# A nanobody against an S-protein homolog from Lamiales

The starting design is a 119-residue nanobody that sits mainly against the strands of its target, an S-protein homolog from Lamiales, using all three CDR loops and part of its framework. All structures and binding outcomes here are computed by a model, not measured.

Target: MKSHPIIETSLLLILLNGFITTPFVYSLTLFDCKIFLVNTSTKQTLSAHCQSTGEDVGKFTIAPKGSASFLSHVLVKRKTVASCSMTLGNLHGDFNVFDWDRDKGRCADNICMWQISEDGLSLLINNEQYVLQFRWP

Starting nanobody: EVQLVESGGGLVKPGGSLRLSCAASGFTSIDYEMFWFRQAPGKEREFVSAIFVSGDAFYADSVKGRFTISRDNAKNSLYLQMNSLRAEDTAVYYCVTTPSLDPNSKLYWGQGTLVTVSS

Numbering runs sequentially along each chain and follows no antibody scheme. The binder's F35, F47, F52 and F58 cover a largely hydrophobic patch made of target F36, V38, I111 and M113. Binder D31 and D61 form salt bridges with target K65 and K34, respectively. CDR3 runs beside the target strand from E128 to L132 and hydrogen-bonds to its backbone.

Each variant is compared with the reference, the best design so far.

## CDR2 and the CDR3 strand pairing

D56N/S105L is far less likely to bind than the start, by the model. In the reference, D56 in CDR2 hydrogen-bonds to the side chain and backbone of target S67, while S105 in CDR3 pairs backbone to backbone with target Y130. The variant cannot be placed reliably. Leucine may crowd the paired strands, or asparagine may be a poorer partner for S67, but the two effects are not separated.

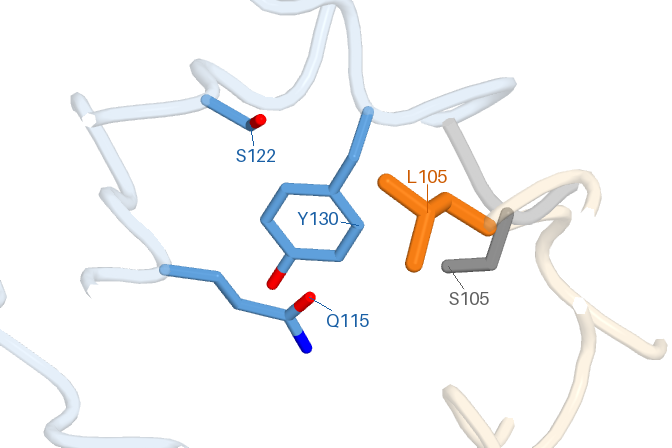
Binder S105L, with the old side chain in gray, the new one in orange, and target Q115, S122 and Y130 in blue. Only one of the repeated predictions is pictured each time, with dashes for its possible hydrogen bonds; only those that persist from model to model count as bonds in the text.

K106R, in CDR3, makes predicted binding much less likely. The lysine only grazes target E128 and Q129, and with arginine the model finds no dependable binding position. Since the positive charge is retained, these contacts do not explain so large a drop.

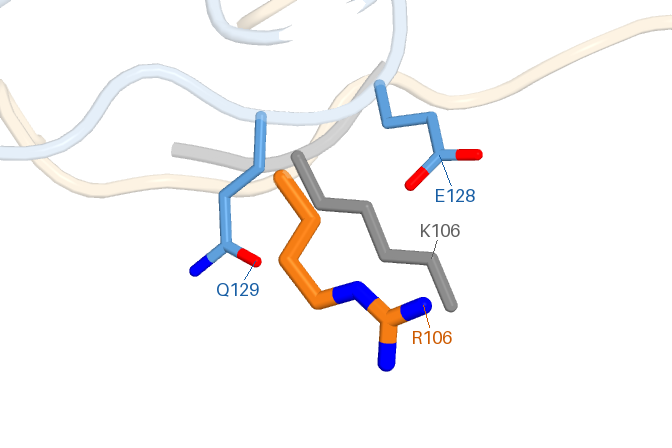
Binder K106R beside target E128 and Q129.

With P103W, the computed likelihood of binding falls sharply. The CDR3 proline rests against target D119, and its backbone hydrogen-bonds to target S122. The variant's placement is uncertain. Tryptophan adds considerable bulk and removes proline's backbone constraint, either of which could disturb the loop.

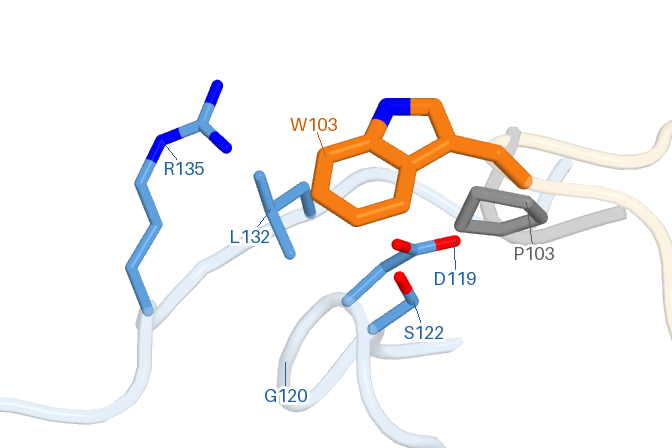
Binder P103W among target D119, G120, S122, L132 and R135.

The model rates S100K/N104S far less likely to bind. In the reference CDR3, S100 only brushes target T40 and Q115, whereas N104 hydrogen-bonds through its backbone to target Q129 and also bonds to the backbone of target L132. No convincing complex emerges for the variant. Serine may be too short to reach L132, or lysine may fit poorly at 100. The start remains the reference.

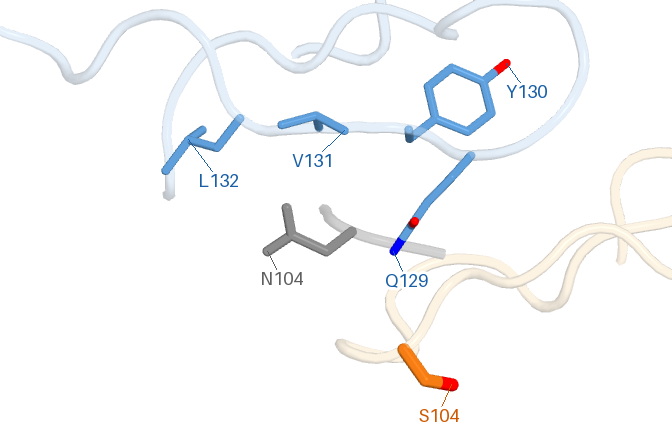
Binder N104S along target Q129, Y130, V131 and L132.

## CDR1, the hydrophobic patch and the end of CDR3

S29F, in CDR1, is more likely to bind by the model and becomes the reference. Neither serine nor phenylalanine keeps a steady contact with the target. Elsewhere, binder K106 settles against target Q129, while binder E33 loses its hydrogen bonds to target Q115 and Y130, and binder D56 loses its bond to the target S67 side chain. The contacts do not explain the gain, although an indirect effect on CDR1 shape is possible.

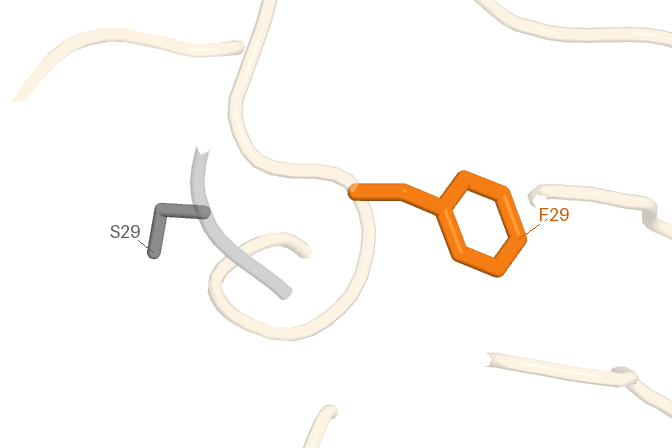
Binder S29F, with no target residue close enough to be drawn.

For F52I/L107N, modelled binding is much less likely. In the reference, F52 in CDR2 lies against target F36, V38, S67 and M113. L107 in CDR3 contacts target L124, E128 and Y130 and pairs with the E128 backbone. The variant has no reliable placement. Losing a broad aromatic face and making a hydrophobic side chain polar could each spoil the packing.

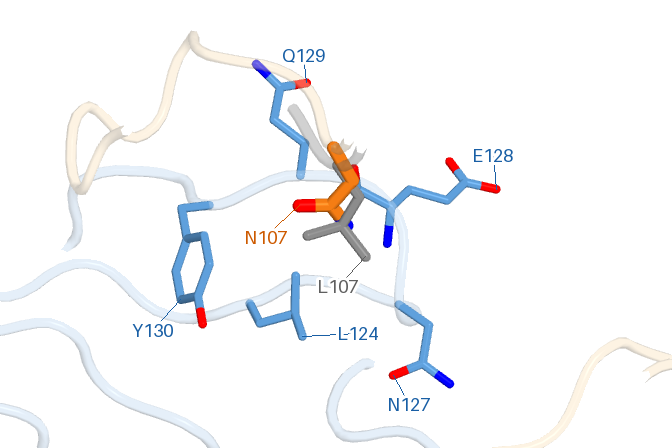
Binder L107N near target L124, N127, E128 and Y130.

L107Y alone is far less likely to bind, according to the model. The leucine's fit against target L124, E128 and Y130 gives way to an uncertain arrangement. This suggests that the site does not readily accept a larger, rigid ring with a polar tip.

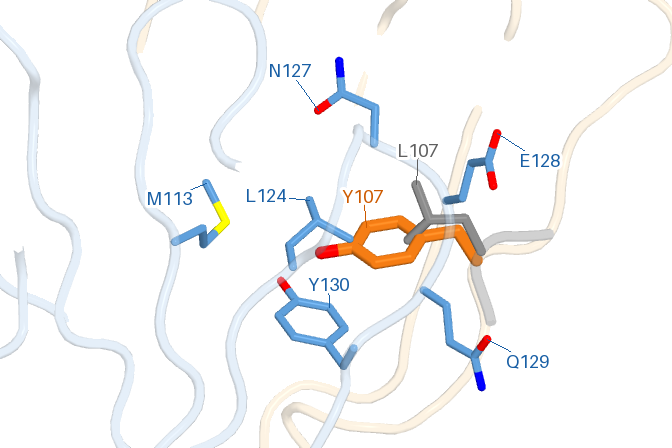
Binder L107Y with target M113, L124, E128 and Y130.

Y32F/K106P greatly lowers the predicted chance of binding. Y32 in CDR1 has no lasting target contact, K106 leans on target Q129, and the variant cannot be positioned with confidence. Proline could distort the backbone between binder S105 and L107, both paired with the target strand, though a cost from Y32F is not excluded.

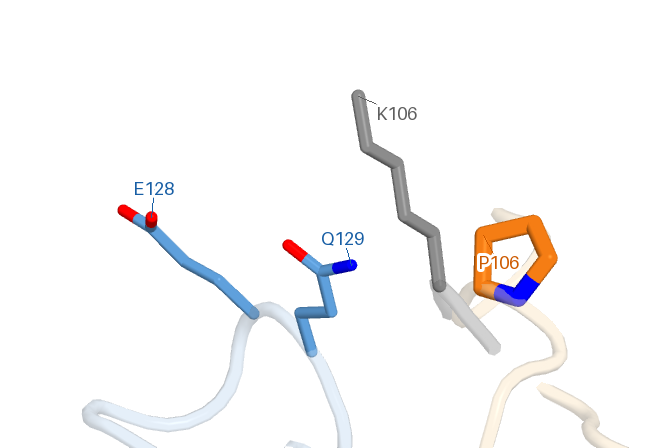
Binder K106P next to target E128 and Q129.

The model finds F35Y/S105T more likely to bind, so both substitutions join S29F in the reference. Y35 in CDR1 keeps the ring's contact with target M113 and adds a hydrogen bond to target Y130. T105 preserves the backbone pairing with that same tyrosine. Binder E33 and D56 regain their bonds to target Q115 and S67, while the binder N104 backbone loses its bond to target Q129. The new hydroxyl at 35 or threonine's preference for strands could help, but neither is isolated.

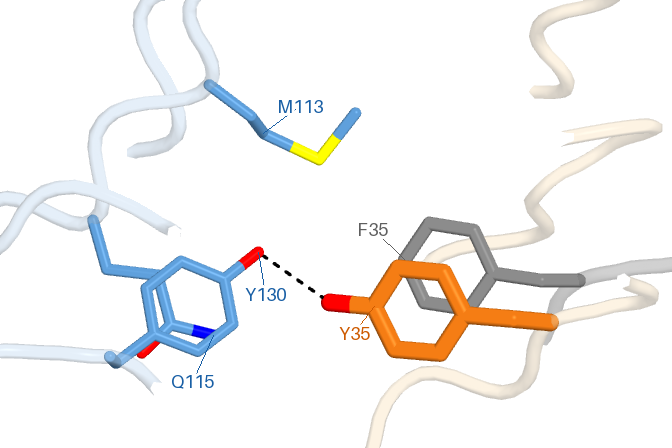
Binder F35Y beside target M113, Q115 and Y130.

E33L/L107V comes out far less likely to bind in the model. In the reference, E33 in CDR1 hydrogen-bonds to target Q115, and L107 nestles against target L124, N127, E128 and Y130. The variant yields no trustworthy complex. The shorter valine may underfill the leucine's site, although the change at 33 may also contribute.

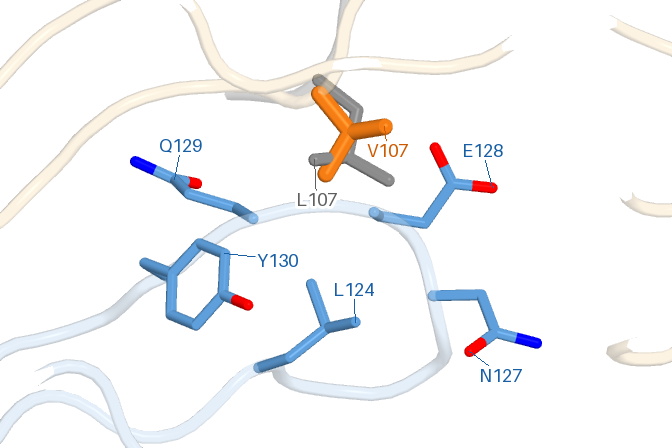
Binder L107V among target L124, N127, E128 and Y130.

E33V raises the predicted likelihood of binding and is carried forward. Valine gives up the hydrogen bond to target Q115 and makes no steady target contact, while binder D31 recovers the salt bridge to target K65 seen at the start. Burying a glutamate near a hydrophobic patch may cost more than its hydrogen bond repays, or valine may seat CDR1 better.

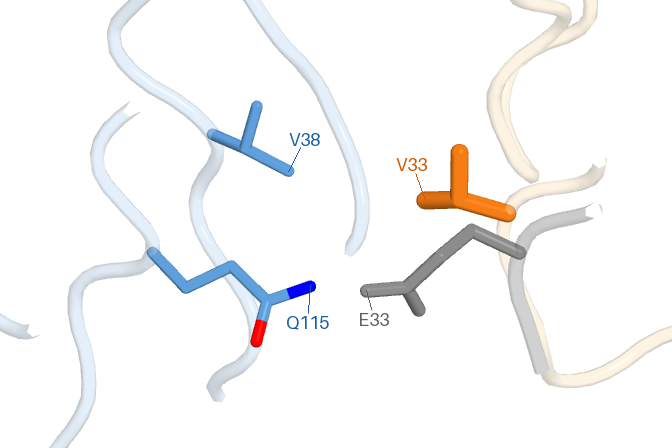
Binder E33V near target V38 and Q115.

## Around target M113 and the L124 to Y130 segment

With L107R, binding becomes much less likely by the model. Leucine's contacts with target L124, N127, E128 and Y130 have no reliable counterpart in the variant. Although E128 offers an opposite charge, a long, charged side chain appears to suit this site less than a compact hydrophobic one.

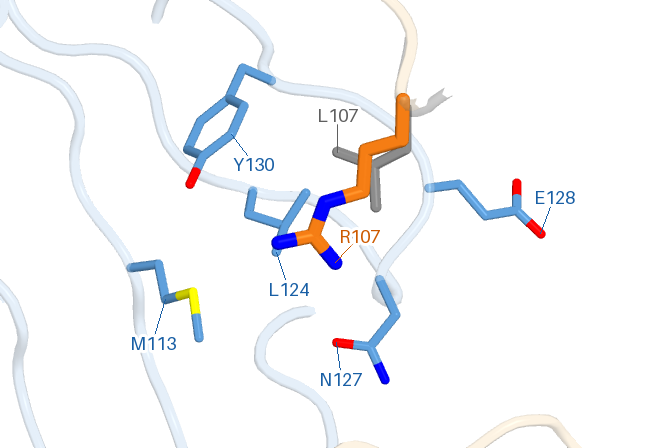
Binder L107R with target M113, L124, N127, E128 and Y130.

Y35F/T105S/K106R is predicted more likely to bind and becomes the reference, with 35 and 105 back to their starting residues. F35 still touches target M113 but cannot hydrogen-bond to target Y130. S105 keeps its backbone pairing with Y130 and loses threonine's packing there. R106 retains the contact with target Q129 and adds a hydrogen bond to it.

Elsewhere, the binder N104 backbone regains its bond to Q129, and binder D31 now rests against target K65. A close approach of like charges, binder K64 and target K34, disappears. Binder V53 loses its packing against K65, and binder D56 its bond to target S67. Arginine's new bond is a plausible contributor, but it is not isolated here. K106R alone fares badly on the starting design, so its effect appears to depend on S29F, E33V or both.

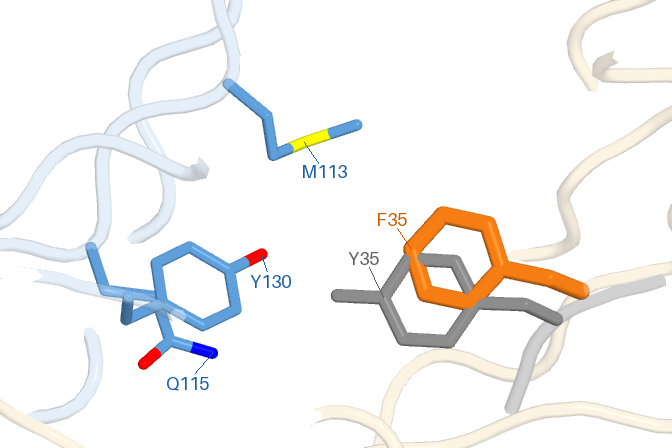
Binder Y35F next to target M113, Q115 and Y130.

On this reference, L107Y makes modelled binding far less likely. Leucine sits against target L124, N127 and E128, whereas the tyrosine variant has no dependable placement. The same result in two backgrounds points to a local mismatch in shape.

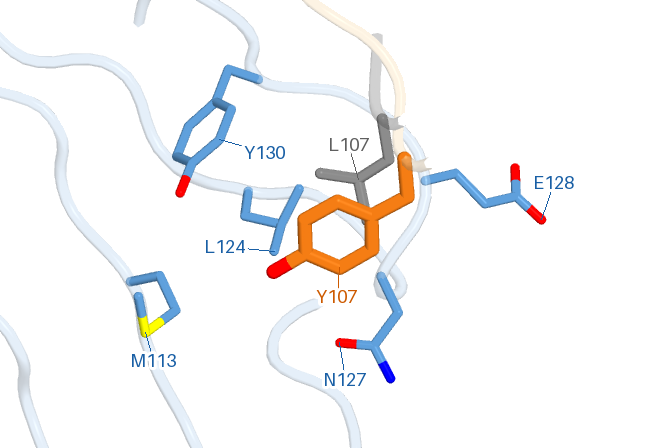
Binder L107Y among target M113, L124, N127, E128 and Y130.

F35W/V53K/L107I is much less likely to bind, by the model. In the reference, F35 contacts target M113, V53 in CDR2 lightly touches target K65, and L107 holds its site beside target L124. The variant's position is unresolved. Tryptophan may be too large, lysine may repel K65, and isoleucine branches closer to the backbone than leucine, so no single cause can be assigned.

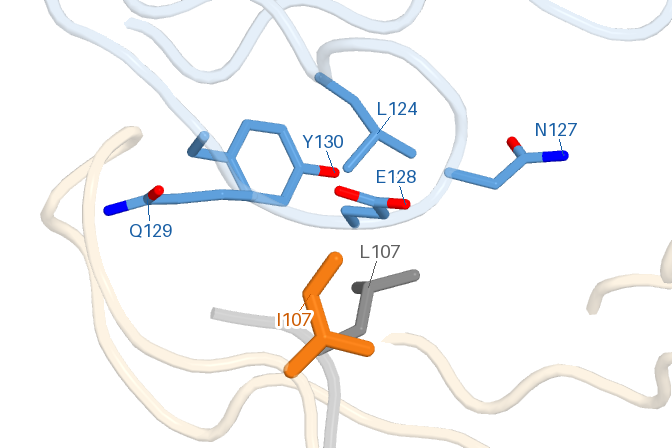
Binder L107I beside target L124, N127, E128 and Y130.

## The whole interface

The best design overall is S29F/E33V/K106R. By the model, it is far more likely to bind than the start, and its interface is predicted with confidence.

Final nanobody: EVQLVESGGGLVKPGGSLRLSCAASGFTFIDYVMFWFRQAPGKEREFVSAIFVSGDAFYADSVKGRFTISRDNAKNSLYLQMNSLRAEDTAVYYCVTTPSLDPNSRLYWGQGTLVTVSS

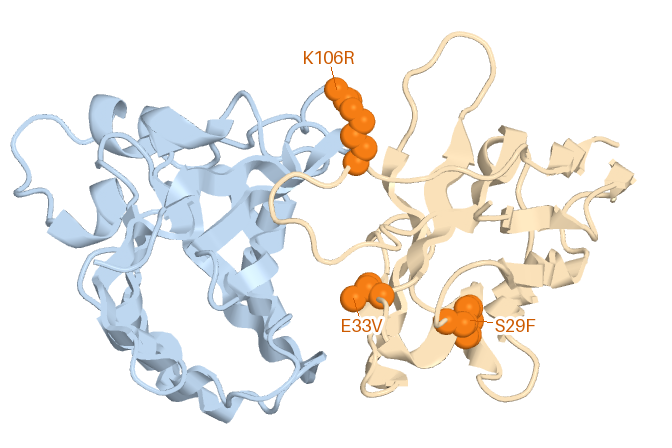
The final complex, with the target in pale blue, the binder in pale orange, and the S29F, E33V and K106R side chains as orange spheres.

The predictions favor a binder that combines aromatic packing with strand pairing. Binder F35, F47, F52 and F58 cover target F36, V38, I111 and M113, while binder F37 meets target N127 and the acidic D31 pairs with target K65. In CDR3, T98 touches target Y130, P103 fits against target D119 and L132, and N104, S105 and L107 hydrogen-bond to the target strand's backbone.

Leucine is the favored side chain at binder position 107. Tyrosine and arginine each sharply reduce predicted binding, as do the combinations containing asparagine, valine or isoleucine. The model accepts phenylalanine or tyrosine at 35 and a small serine or threonine at 105. It prefers F29 and V33 although neither steadily touches the target, and it accepts R106, bonded to target Q129, with those two in place.

The predictions argue against tryptophan at 103. With less certainty, because these appear only in combinations, they also disfavor extra bulk at 35 or 105, proline at 106, lysine at 53 or 100, and loss of F52, D56 or N104.